# Fitting a nanobody to an acidic helical surface of prefoldin subunit 4

The chosen site on prefoldin subunit 4 from Saccharomycetales is rich in carboxylates. Glutamates and aspartates cover its helices and an adjoining loop, interspersed with small and aliphatic residues. A binder must displace water from this surface and make up for the hydration that the charged groups lose. All structures and outcomes described here are computed rather than measured, and may be mistaken.

Target sequence: MAISILNKLNEERSQKNQVEVTFEDQKKINEFSKLISKKDSLTLELNKQKQEKEYLADVSLEIELIDEDELINYKISNAFIKLKQSDAVEKLEKDGELLDLEIGKLDEQMDEIDSKLSSLKTELYTKFGDNINLER

Starting nanobody: DVQLVESGGGLVQAGGSLGLSCAASGTSFFLATMGWYRQAPGKQREMVATSDSRDETDYADSAKGRFTISRDNAKNTVYLQMNSLKPEDTAVYYCNYVRRRGRRPNPEYWGQGTQVTVSS

Folding the sequences together gives this model.
């Protein structure tokens, strides 16, 4: 990403009367590429946590049909333990609450990155116009 | 002790917009259906919008296309964005929480309400 952008700008600069690419411009382009990579990583993690949330919600619906005093096999990591239905529901509620908090943290990090990307896009397009492409 | 606190109500001109919020304490939204209900003077309380634990929404016919419910489980907050408001939308708006329990009674909680007045 950053190398491809810099190569394109250097090609445009060789066509006399083009905008100069400074060291500070290179730092902004590198930061943009770094933020894109971090955004991609966070998107994968967010989708993973949302899938886990859907799984816990589905399990909770199934468990609610069982009498609260019955023992059920509850999965923890790679093992099953026997819990009363009421204890399993309480654990699912707690785990779901923790997932909601984690999803919220990831969403906040994504919003912060998007804000920085928007600011960098504005600065770079203002200086370079059609000579730069920051779109994926 | 579960509390639901609505805010954002007020006076608005017909055609205008208003956003309501409801902050909850003492509970988790993970398995909850959150809802907005309203009651105009002399009328029964009626459903306006609901958002269940899978983020599936349902709207009264009078609200479709104009109102949007959303929720933020990390903040224990549910919202109602109301656009293209009409005088008949004038009511006290209540936040509602219901958590599904299998064979046990479903816990249900209500807020105190926030007044929305739409003038001609």
């Amino acid at each position: 990403m950053a190398i491809s952008i810099l190569n394109k700008l250097n090609e445009e600069r060789s066509q006399k009367n083009q905008v100069e690419v400074t060291f500070e411009d290179q730092k902004k382009i590198n930061e943009f590429s770094k933020l894109i990579s971090k955004k991609d990583s966070l998107t994968l993690e967010l989708n993973k946590q949302k899938q886990e949330k859907e799984y816990l919600a589905d399990v909770s619906l199934e468990i609610e049909l069982i009498d609260e005093d019955e023992l059920i096999n509850y999965k923890i990591s790679n093992a099953f333990i026997k819990l009363k239905q009421s204890d399993a529901v309480e654990k699912l509620e707690k785990d779901g609450e923790l997932l909601d908090l984690e999803i919220g943290k990831l969403d906040e990090q994504m919003d912060e990155i998007d804000s920085k990307l928007s600011s960098l896009k504005t600065e770079l397009y203002t200086k370079f116009g059609d000579n730069i492409n920051l779109e994926r | 002790d579960v509390q639901l606190v609505e805010s954002g109500g007020g006076l608005v001109q017909a055609g205008g917009s208003l956003g309501l919020s409801c902050a909850a304490s003492g509970t988790s939204f993970f398995l909850a259906t959150m809802g907005w209900y309203r009651q105009a003077p002399g009328k029964q309380r009626e459903m306006v919008a609901t958002s269940d634990s899978r983020d599936e929404t349902d709207y009264a016919d009078s609200a479709k296309g104009r109102f949007t419910i959303s929720r933020d489980n990390a903040k224990n907050t549910v919202y109602l964005q109301m656009n293209s408001l009409k005088p008949e939308d004038t009511a006290v708006y209540y936040c509602n929480y219901v958590r599904r329990r299998g064979r046990r009674p479903n816990p249900e909680y209500w807020g105190q309400g926030t007044q929305v007045t739409v003038s001609s």

Residues are numbered sequentially along each chain, without an antibody numbering scheme. In the starting model, the binder's CDR1 places S28, F30 and L31 against the helices, and framework N73 hydrogen-bonds to target D100. R54 of CDR2 and R99, R103 and R104 of CDR3 form salt bridges. Every swap is made in the binder, and each step is compared with the working design, the best one so far.

## Step 1: R99S/G102S/R104T

R99S/G102S/R104T comes out behind in the prediction and is set aside. Binder R99 pairs with target E64 and E93, and R104 with E68. The short, neutral replacements cannot do the same: S99 only grazes E93, and T104 has no lasting partner. S102, like the glycine, stays at the fringe of the interface, while CDR1 loses its hold on target A57 and S60. The missing salt bridges are a plausible cause, though the swaps cannot be separated.

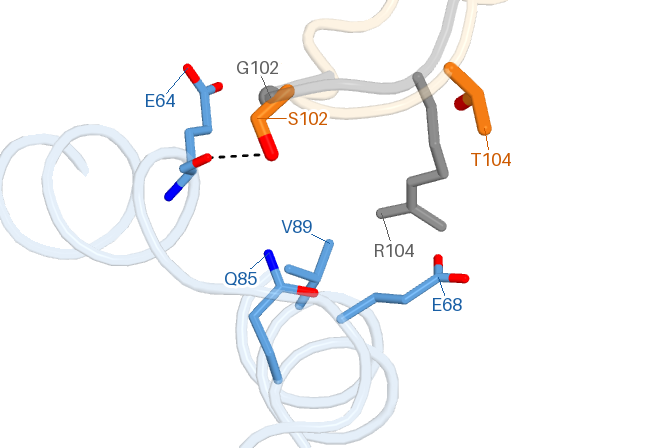
G102S and R104T near target E64, E68 and Q85, with old side chains in gray, new ones in orange and target residues in blue. Only one of the repeated predictions is pictured each time, with dashes for its possible hydrogen bonds; the text goes by what most predictions agree on, which may be fewer bonds.

## Step 2: R54K/R99A/R104T

R54K/R99A/R104T is predicted to be harmful. Lysine keeps the charge at binder position 54, but here it hardly reaches target D58, the arginine's partner. A99 and T104 give up the salt bridges to target E64, E93 and E68. The combined loss of charge pairing probably explains the result, and the starting design stays.

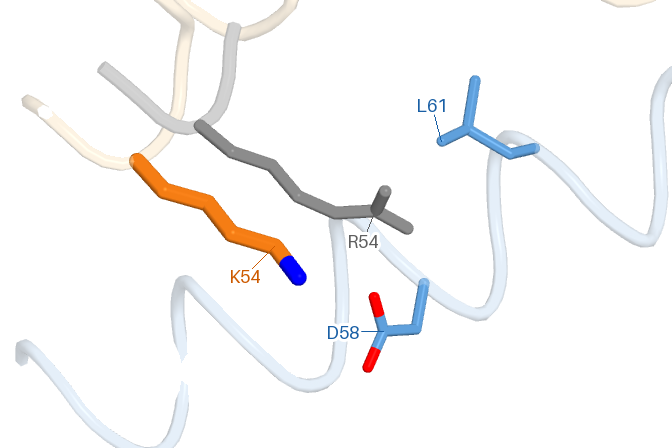
R54K beside target D58 and L61.

## Step 3: S28L/G102D/R104P

S28L/G102D/R104P falls far behind in the prediction, with no reliable placement on the target. Leucine adds bulk where binder S28 rests against target E97. Aspartate brings a negative charge near target E64, and proline removes the salt bridge to E68 while constraining the CDR3 backbone. Any of these could be responsible.

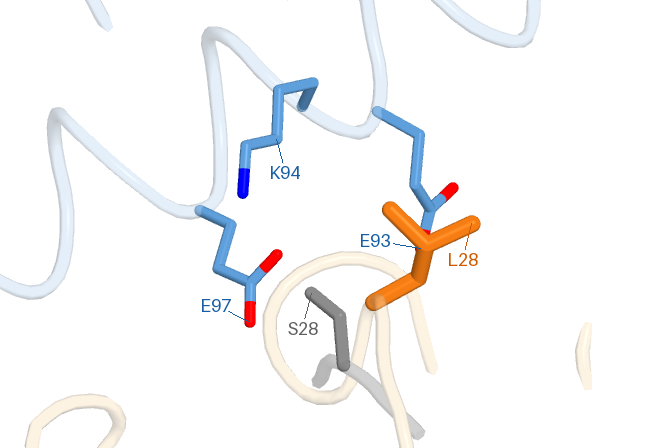
S28L, overlaid on the working design's pose, near target E93, K94 and E97.

## Step 4: F30N

F30N alone is predicted to be very harmful, and the complex can no longer be modelled with confidence. The binder's phenylalanine in CDR1 lies against target K53, L56, A57 and G96. Glycine leaves room on a helix for a ring to approach, and the neighbouring aliphatic groups offer it a nonpolar surround. A small polar amide presumably cannot cover this patch.

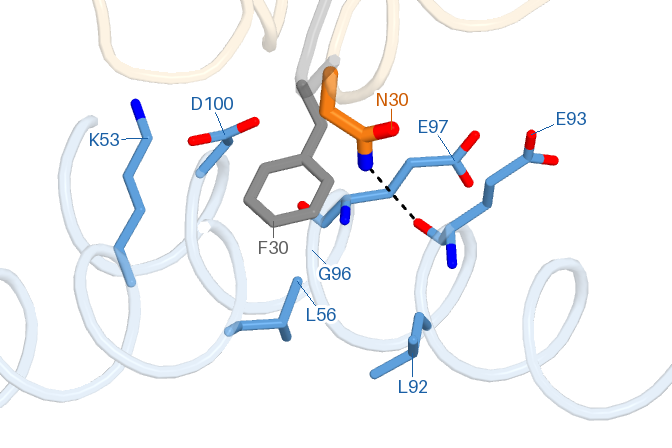
F30N among target K53, L56, L92 and G96.

## Step 5: F30T/R101Y/R103N

With F30T/R101Y/R103N, the design comes out far behind in the prediction and finds no dependable binding position. Threonine is much smaller than the ring it replaces. Binder R103 had hydrogen-bonded to the backbone of target L65 and paired with D67, whereas R101 only brushed E64. Given step 4, losing F30 could be enough, although the CDR3 swaps may contribute.

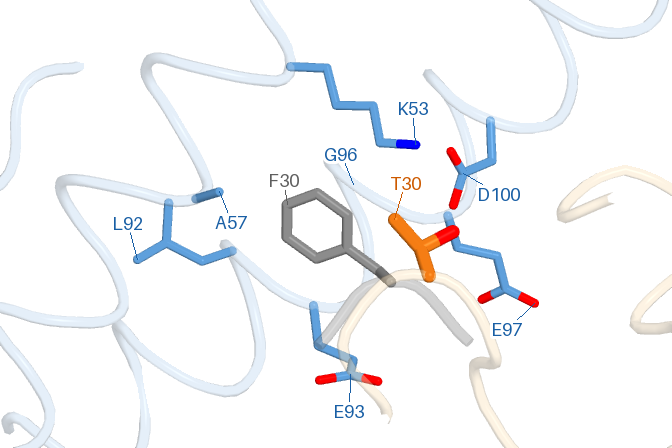
F30T, superimposed on the working design's pose, near target K53, A57 and G96.

## Step 6: F30K

The prediction puts F30K far behind, again without a credible complex. Lysine might seem suited to an acidic target, but this position faces target L56 and G96 and the positively charged K53. A flexible, charged chain is probably a poor substitute for a flat nonpolar ring.

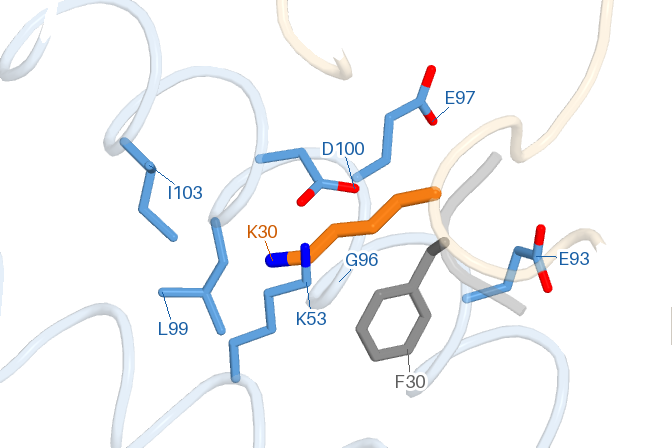
F30K, placed on the working design's pose, near target K53, G96, E97 and D100.

## Step 7: S53K/G102S/P107D

S53K/G102S/P107D comes out ahead in the prediction and becomes the working design. Binder S53 in CDR2 had no regular partner. The longer lysine hydrogen-bonds to target S60, lays its aliphatic stem along L61 and forms a salt bridge with E64. Binder S102 now hydrogen-bonds to the backbone of target E64 and I66, while position 107 remains out of contact.

The nanobody also resettles. CDR1 leaves target A57 and S60 for L92 and E93, and binder R99 lets go of E64. The new contacts at positions 53 and 102 are the likeliest sources of the gain, but neither is tested alone.

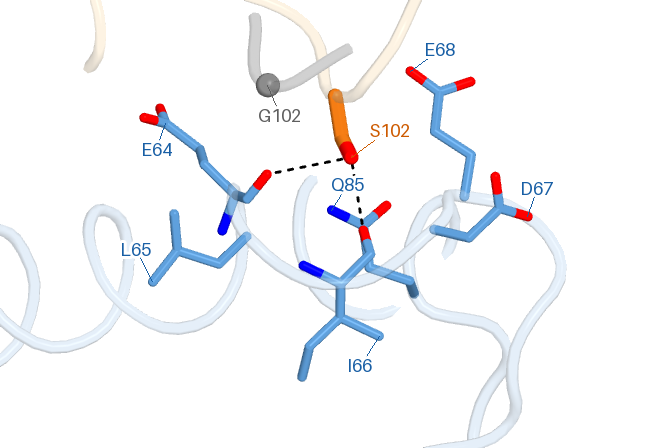
G102S beside target E64, L65, I66 and D67.

## Step 8: F30E

F30E is predicted to be severely harmful, leaving the binder's position unresolved. In the working design, the ring lies against target K53, L56, L92 and G96. Glutamate would bring a carboxylate onto this patch, close to target E93, E97 and D100. Since neutral, positive and negative replacements all fare badly, the loss of nonpolar packing is the simplest shared explanation.

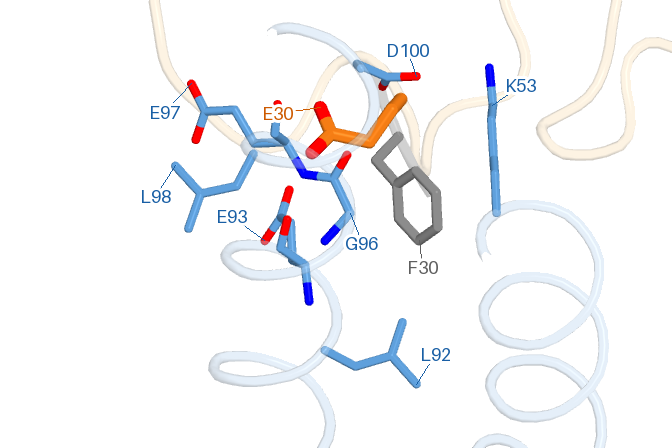
F30E, overlaid on the working design's pose, near target K53, L92, E93 and G96.

## Step 9: S28Y

S28Y also lands far behind in the prediction, and no trustworthy arrangement emerges. Binder S28 sits against target E93 and E97, a helical turn apart, where a tyrosine may simply not fit. The leucine of step 3 is consistent with a size limit, though it came with other swaps.

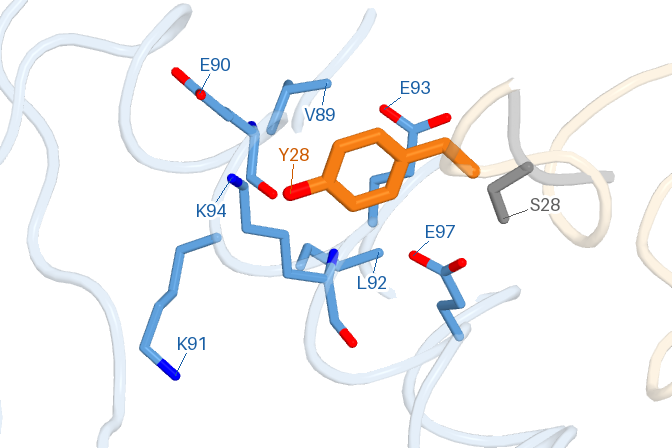
S28Y, superimposed on the working design's pose, near target E93, K94 and E97.

## Step 10: F30M/L31F/S102N

For F30M/L31F/S102N, the predicted harm is large and the docking is uncertain. Methionine keeps position 30 nonpolar but lacks a rigid, flat face. Phenylalanine enlarges binder L31, which lies against target E93, and asparagine alters the residue that bonds to the backbone of target E64 and I66. The result fits a need for a ring at position 30 without isolating it.

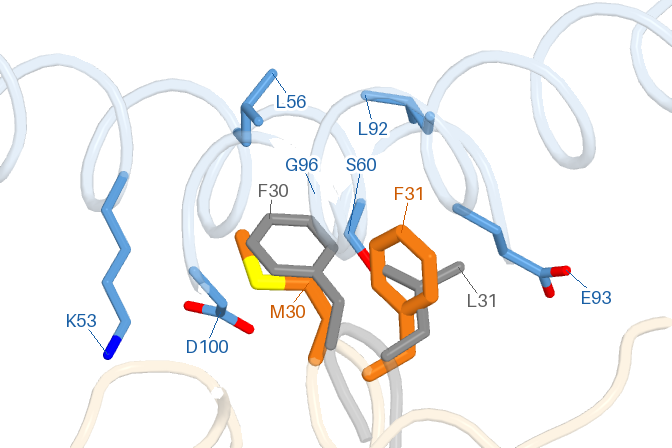
F30M and L31F near target K53, L56, S60, L92 and G96.

## Step 11: K53Y/R54H/R103N

K53Y/R54H/R103N comes out level in the prediction and is not adopted. Binder Y53 trades the lysine's polar bonds for packing against target A57 and L61. H54 hydrogen-bonds to target E54 in place of the salt bridge to D58. N103 gives up target D67 but rests against E64 and bonds to its backbone. As the binder shifts, CDR1 regains target A57 and loses L92. The new packing and hydrogen bonds appear to offset the lost salt bridges.

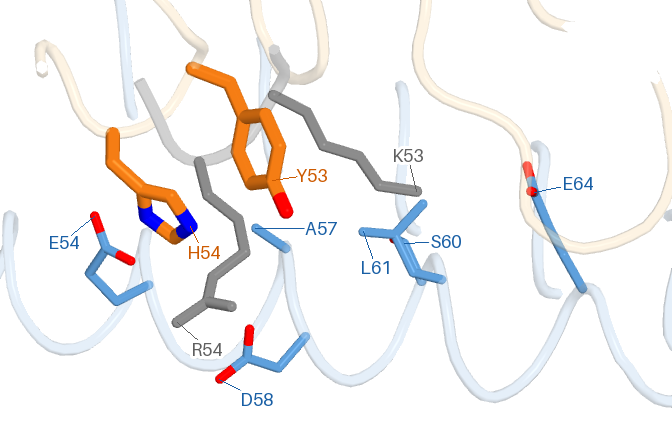
K53Y and R54H near target E54, A57, D58, L61 and E64.

## Step 12: K53Y/R54K/R104T

K53Y/R54K/R104T is predicted to be harmless but brings no gain, so the working design stands. Binder Y53 again covers target A57 and L61, and this time K54 keeps the salt bridge to D58. T104 abandons target E68 and D69, and binder R101 also loses E68. In the adjusted pose, CDR1 returns to target A57 and framework A74 meets target L101. Extra nonpolar contact may again compensate for lost charge pairs.

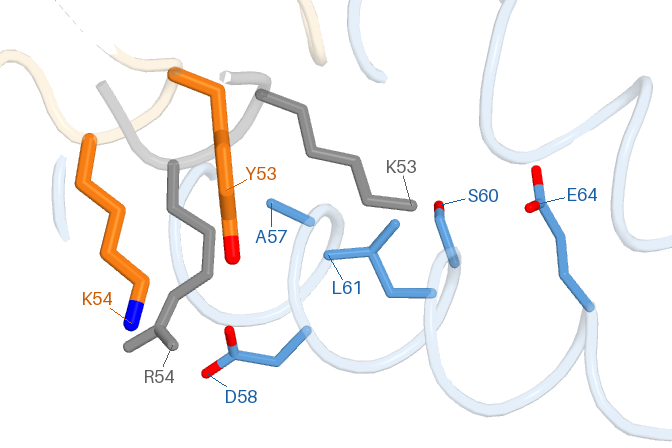
K53Y and R54K near target A57, D58, S60 and L61.

## Step 13: P105R

P105R is predicted to be helpful and is carried forward. The proline in CDR3 makes no sustained contact, whereas arginine forms a salt bridge with E68 in the target's loop. Binder R101 releases E68 and bonds to target Q85 through a backbone hydrogen bond. Binder R100 settles against target E64 and L31 against L92, while S28 loses its contact with E93 and S102 its bond to the E64 backbone.

The gain belongs to this single swap. It probably reflects the new charge pair, perhaps helped by the backbone freedom that comes with removing a proline.

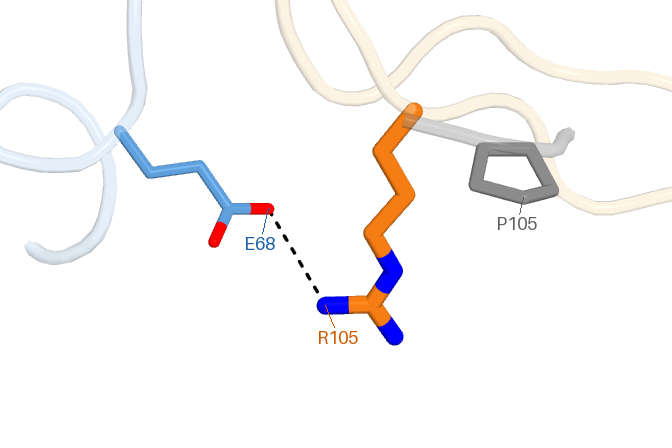
P105R beside target E68.

## Step 14: E56N

E56N makes essentially no difference in the prediction and is not kept. Neither side chain at this CDR2 position engages the target. Removing a negative charge away from the interface seems to offer little, even against an acidic partner.

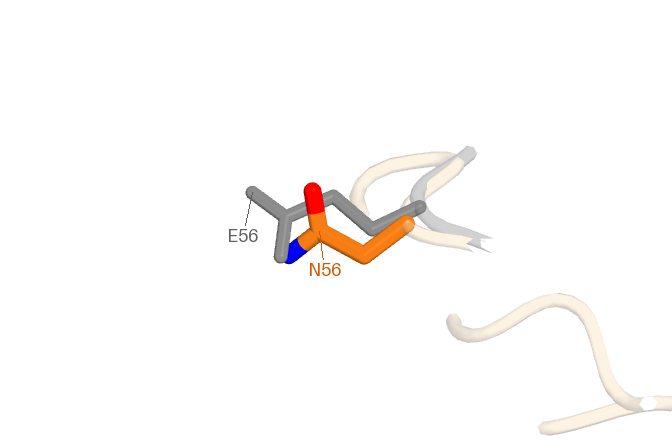
E56N, with no target residue close enough to be drawn.

## Step 15: F29L/R54K/R99A

F29L/R54K/R99A moves ahead in the prediction and becomes the working design. Binder position 29 stays off the target before and after. K54 pairs with target E54 as well as D58. A99 drops the salt bridge to target E93, but binder R101 takes it over and S28 adds a hydrogen bond to the same glutamate. Binder R105 lies closer against E68, while L31 loses L92.

R54K and R99A were also part of the setback in step 2. Here R104 is retained, binder K53 already serves target E64, and E93 finds other partners. These differences may explain the reversal, although no single swap can be credited.

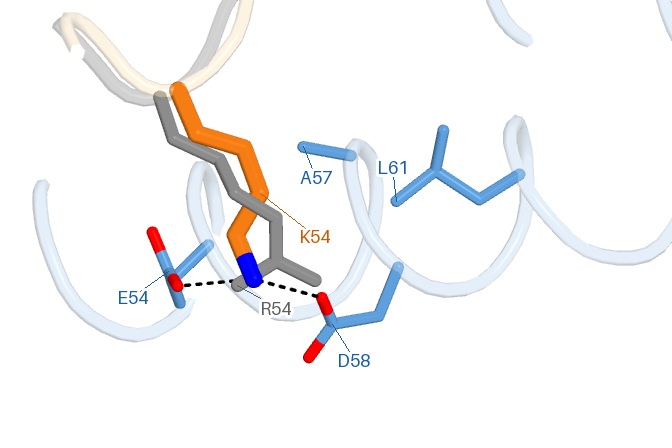
R54K near target E54, A57, D58 and L61.

## Step 16: L31T/Y97H/R105K

L31T/Y97H/R105K comes out behind in the prediction and is discarded. Binder T31 replaces the leucine's packing against target E93 with a hydrogen bond, and H97 loses the tyrosine's faint contact with that residue. K105 scarcely reaches target E68, and binder R103 no longer rests against D67. Lysine is shorter than arginine and lacks its broad guanidinium group, so a weaker hold on the loop is a plausible cause, consistent with step 13.

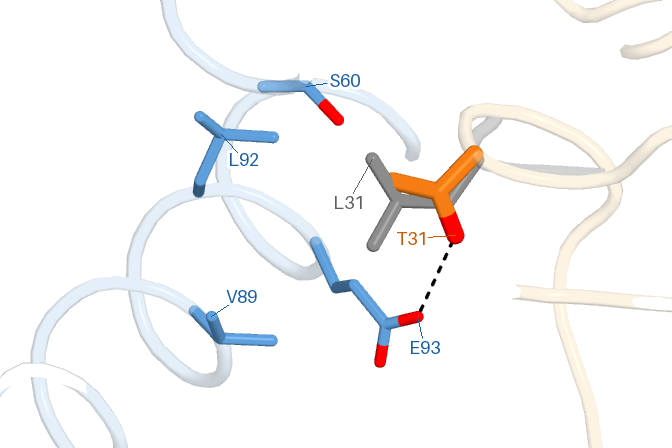
L31T near target S60, V89, L92 and E93.

## The final design

The best design is that of step 15, which carries F29L/S53K/R54K/R99A/G102S/P105R/P107D. It comes out far ahead of the start in the prediction, and its interface is modelled with confidence.

Final nanobody: DVQLVESGGGLVQAGGSLGLSCAASGTSLFLATMGWYRQAPGKQREMVATSDKKDETDYADSAKGRFTISRDNAKNTVYLQMNSLKPEDTAVYYCNYVARRSRRRNDEYWGQGTQVTVSS

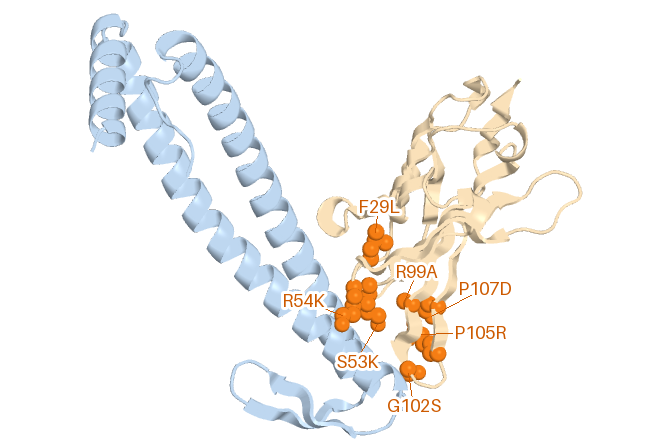
The whole final complex, with the target in pale blue, the binder in pale orange and side chains that differ from the start as orange spheres.

## What the target asks of a binder

The predictions favor an aromatic anchor with well-placed polar partners around it. Binder F30 covers target K53, L56 and G96, and every variant that replaces it falls far behind. Beside it, a small serine at position 28 fits against target E93 and E97, and L31 lies against E93. Framework N73 bonds to target D100, though it is never varied.

In CDR2, the favored lysines at positions 53 and 54 reach target S60, E64, E54 and D58. Tyrosine at 53 and histidine at 54 are tolerated in the combinations tried. In CDR3, the favored design uses arginines at 101, 104 and 105 to pair with target E93, D67 and E68, while R103 forms backbone hydrogen bonds with E64 and I66. Of these arginines, only R105 has its predicted benefit shown in isolation.

The predictions argue against polar or charged residues at binder position 30, bulk at position 28, and removing salt bridges without compensating contacts. Charge appears to matter most where a side chain can reach a particular carboxylate.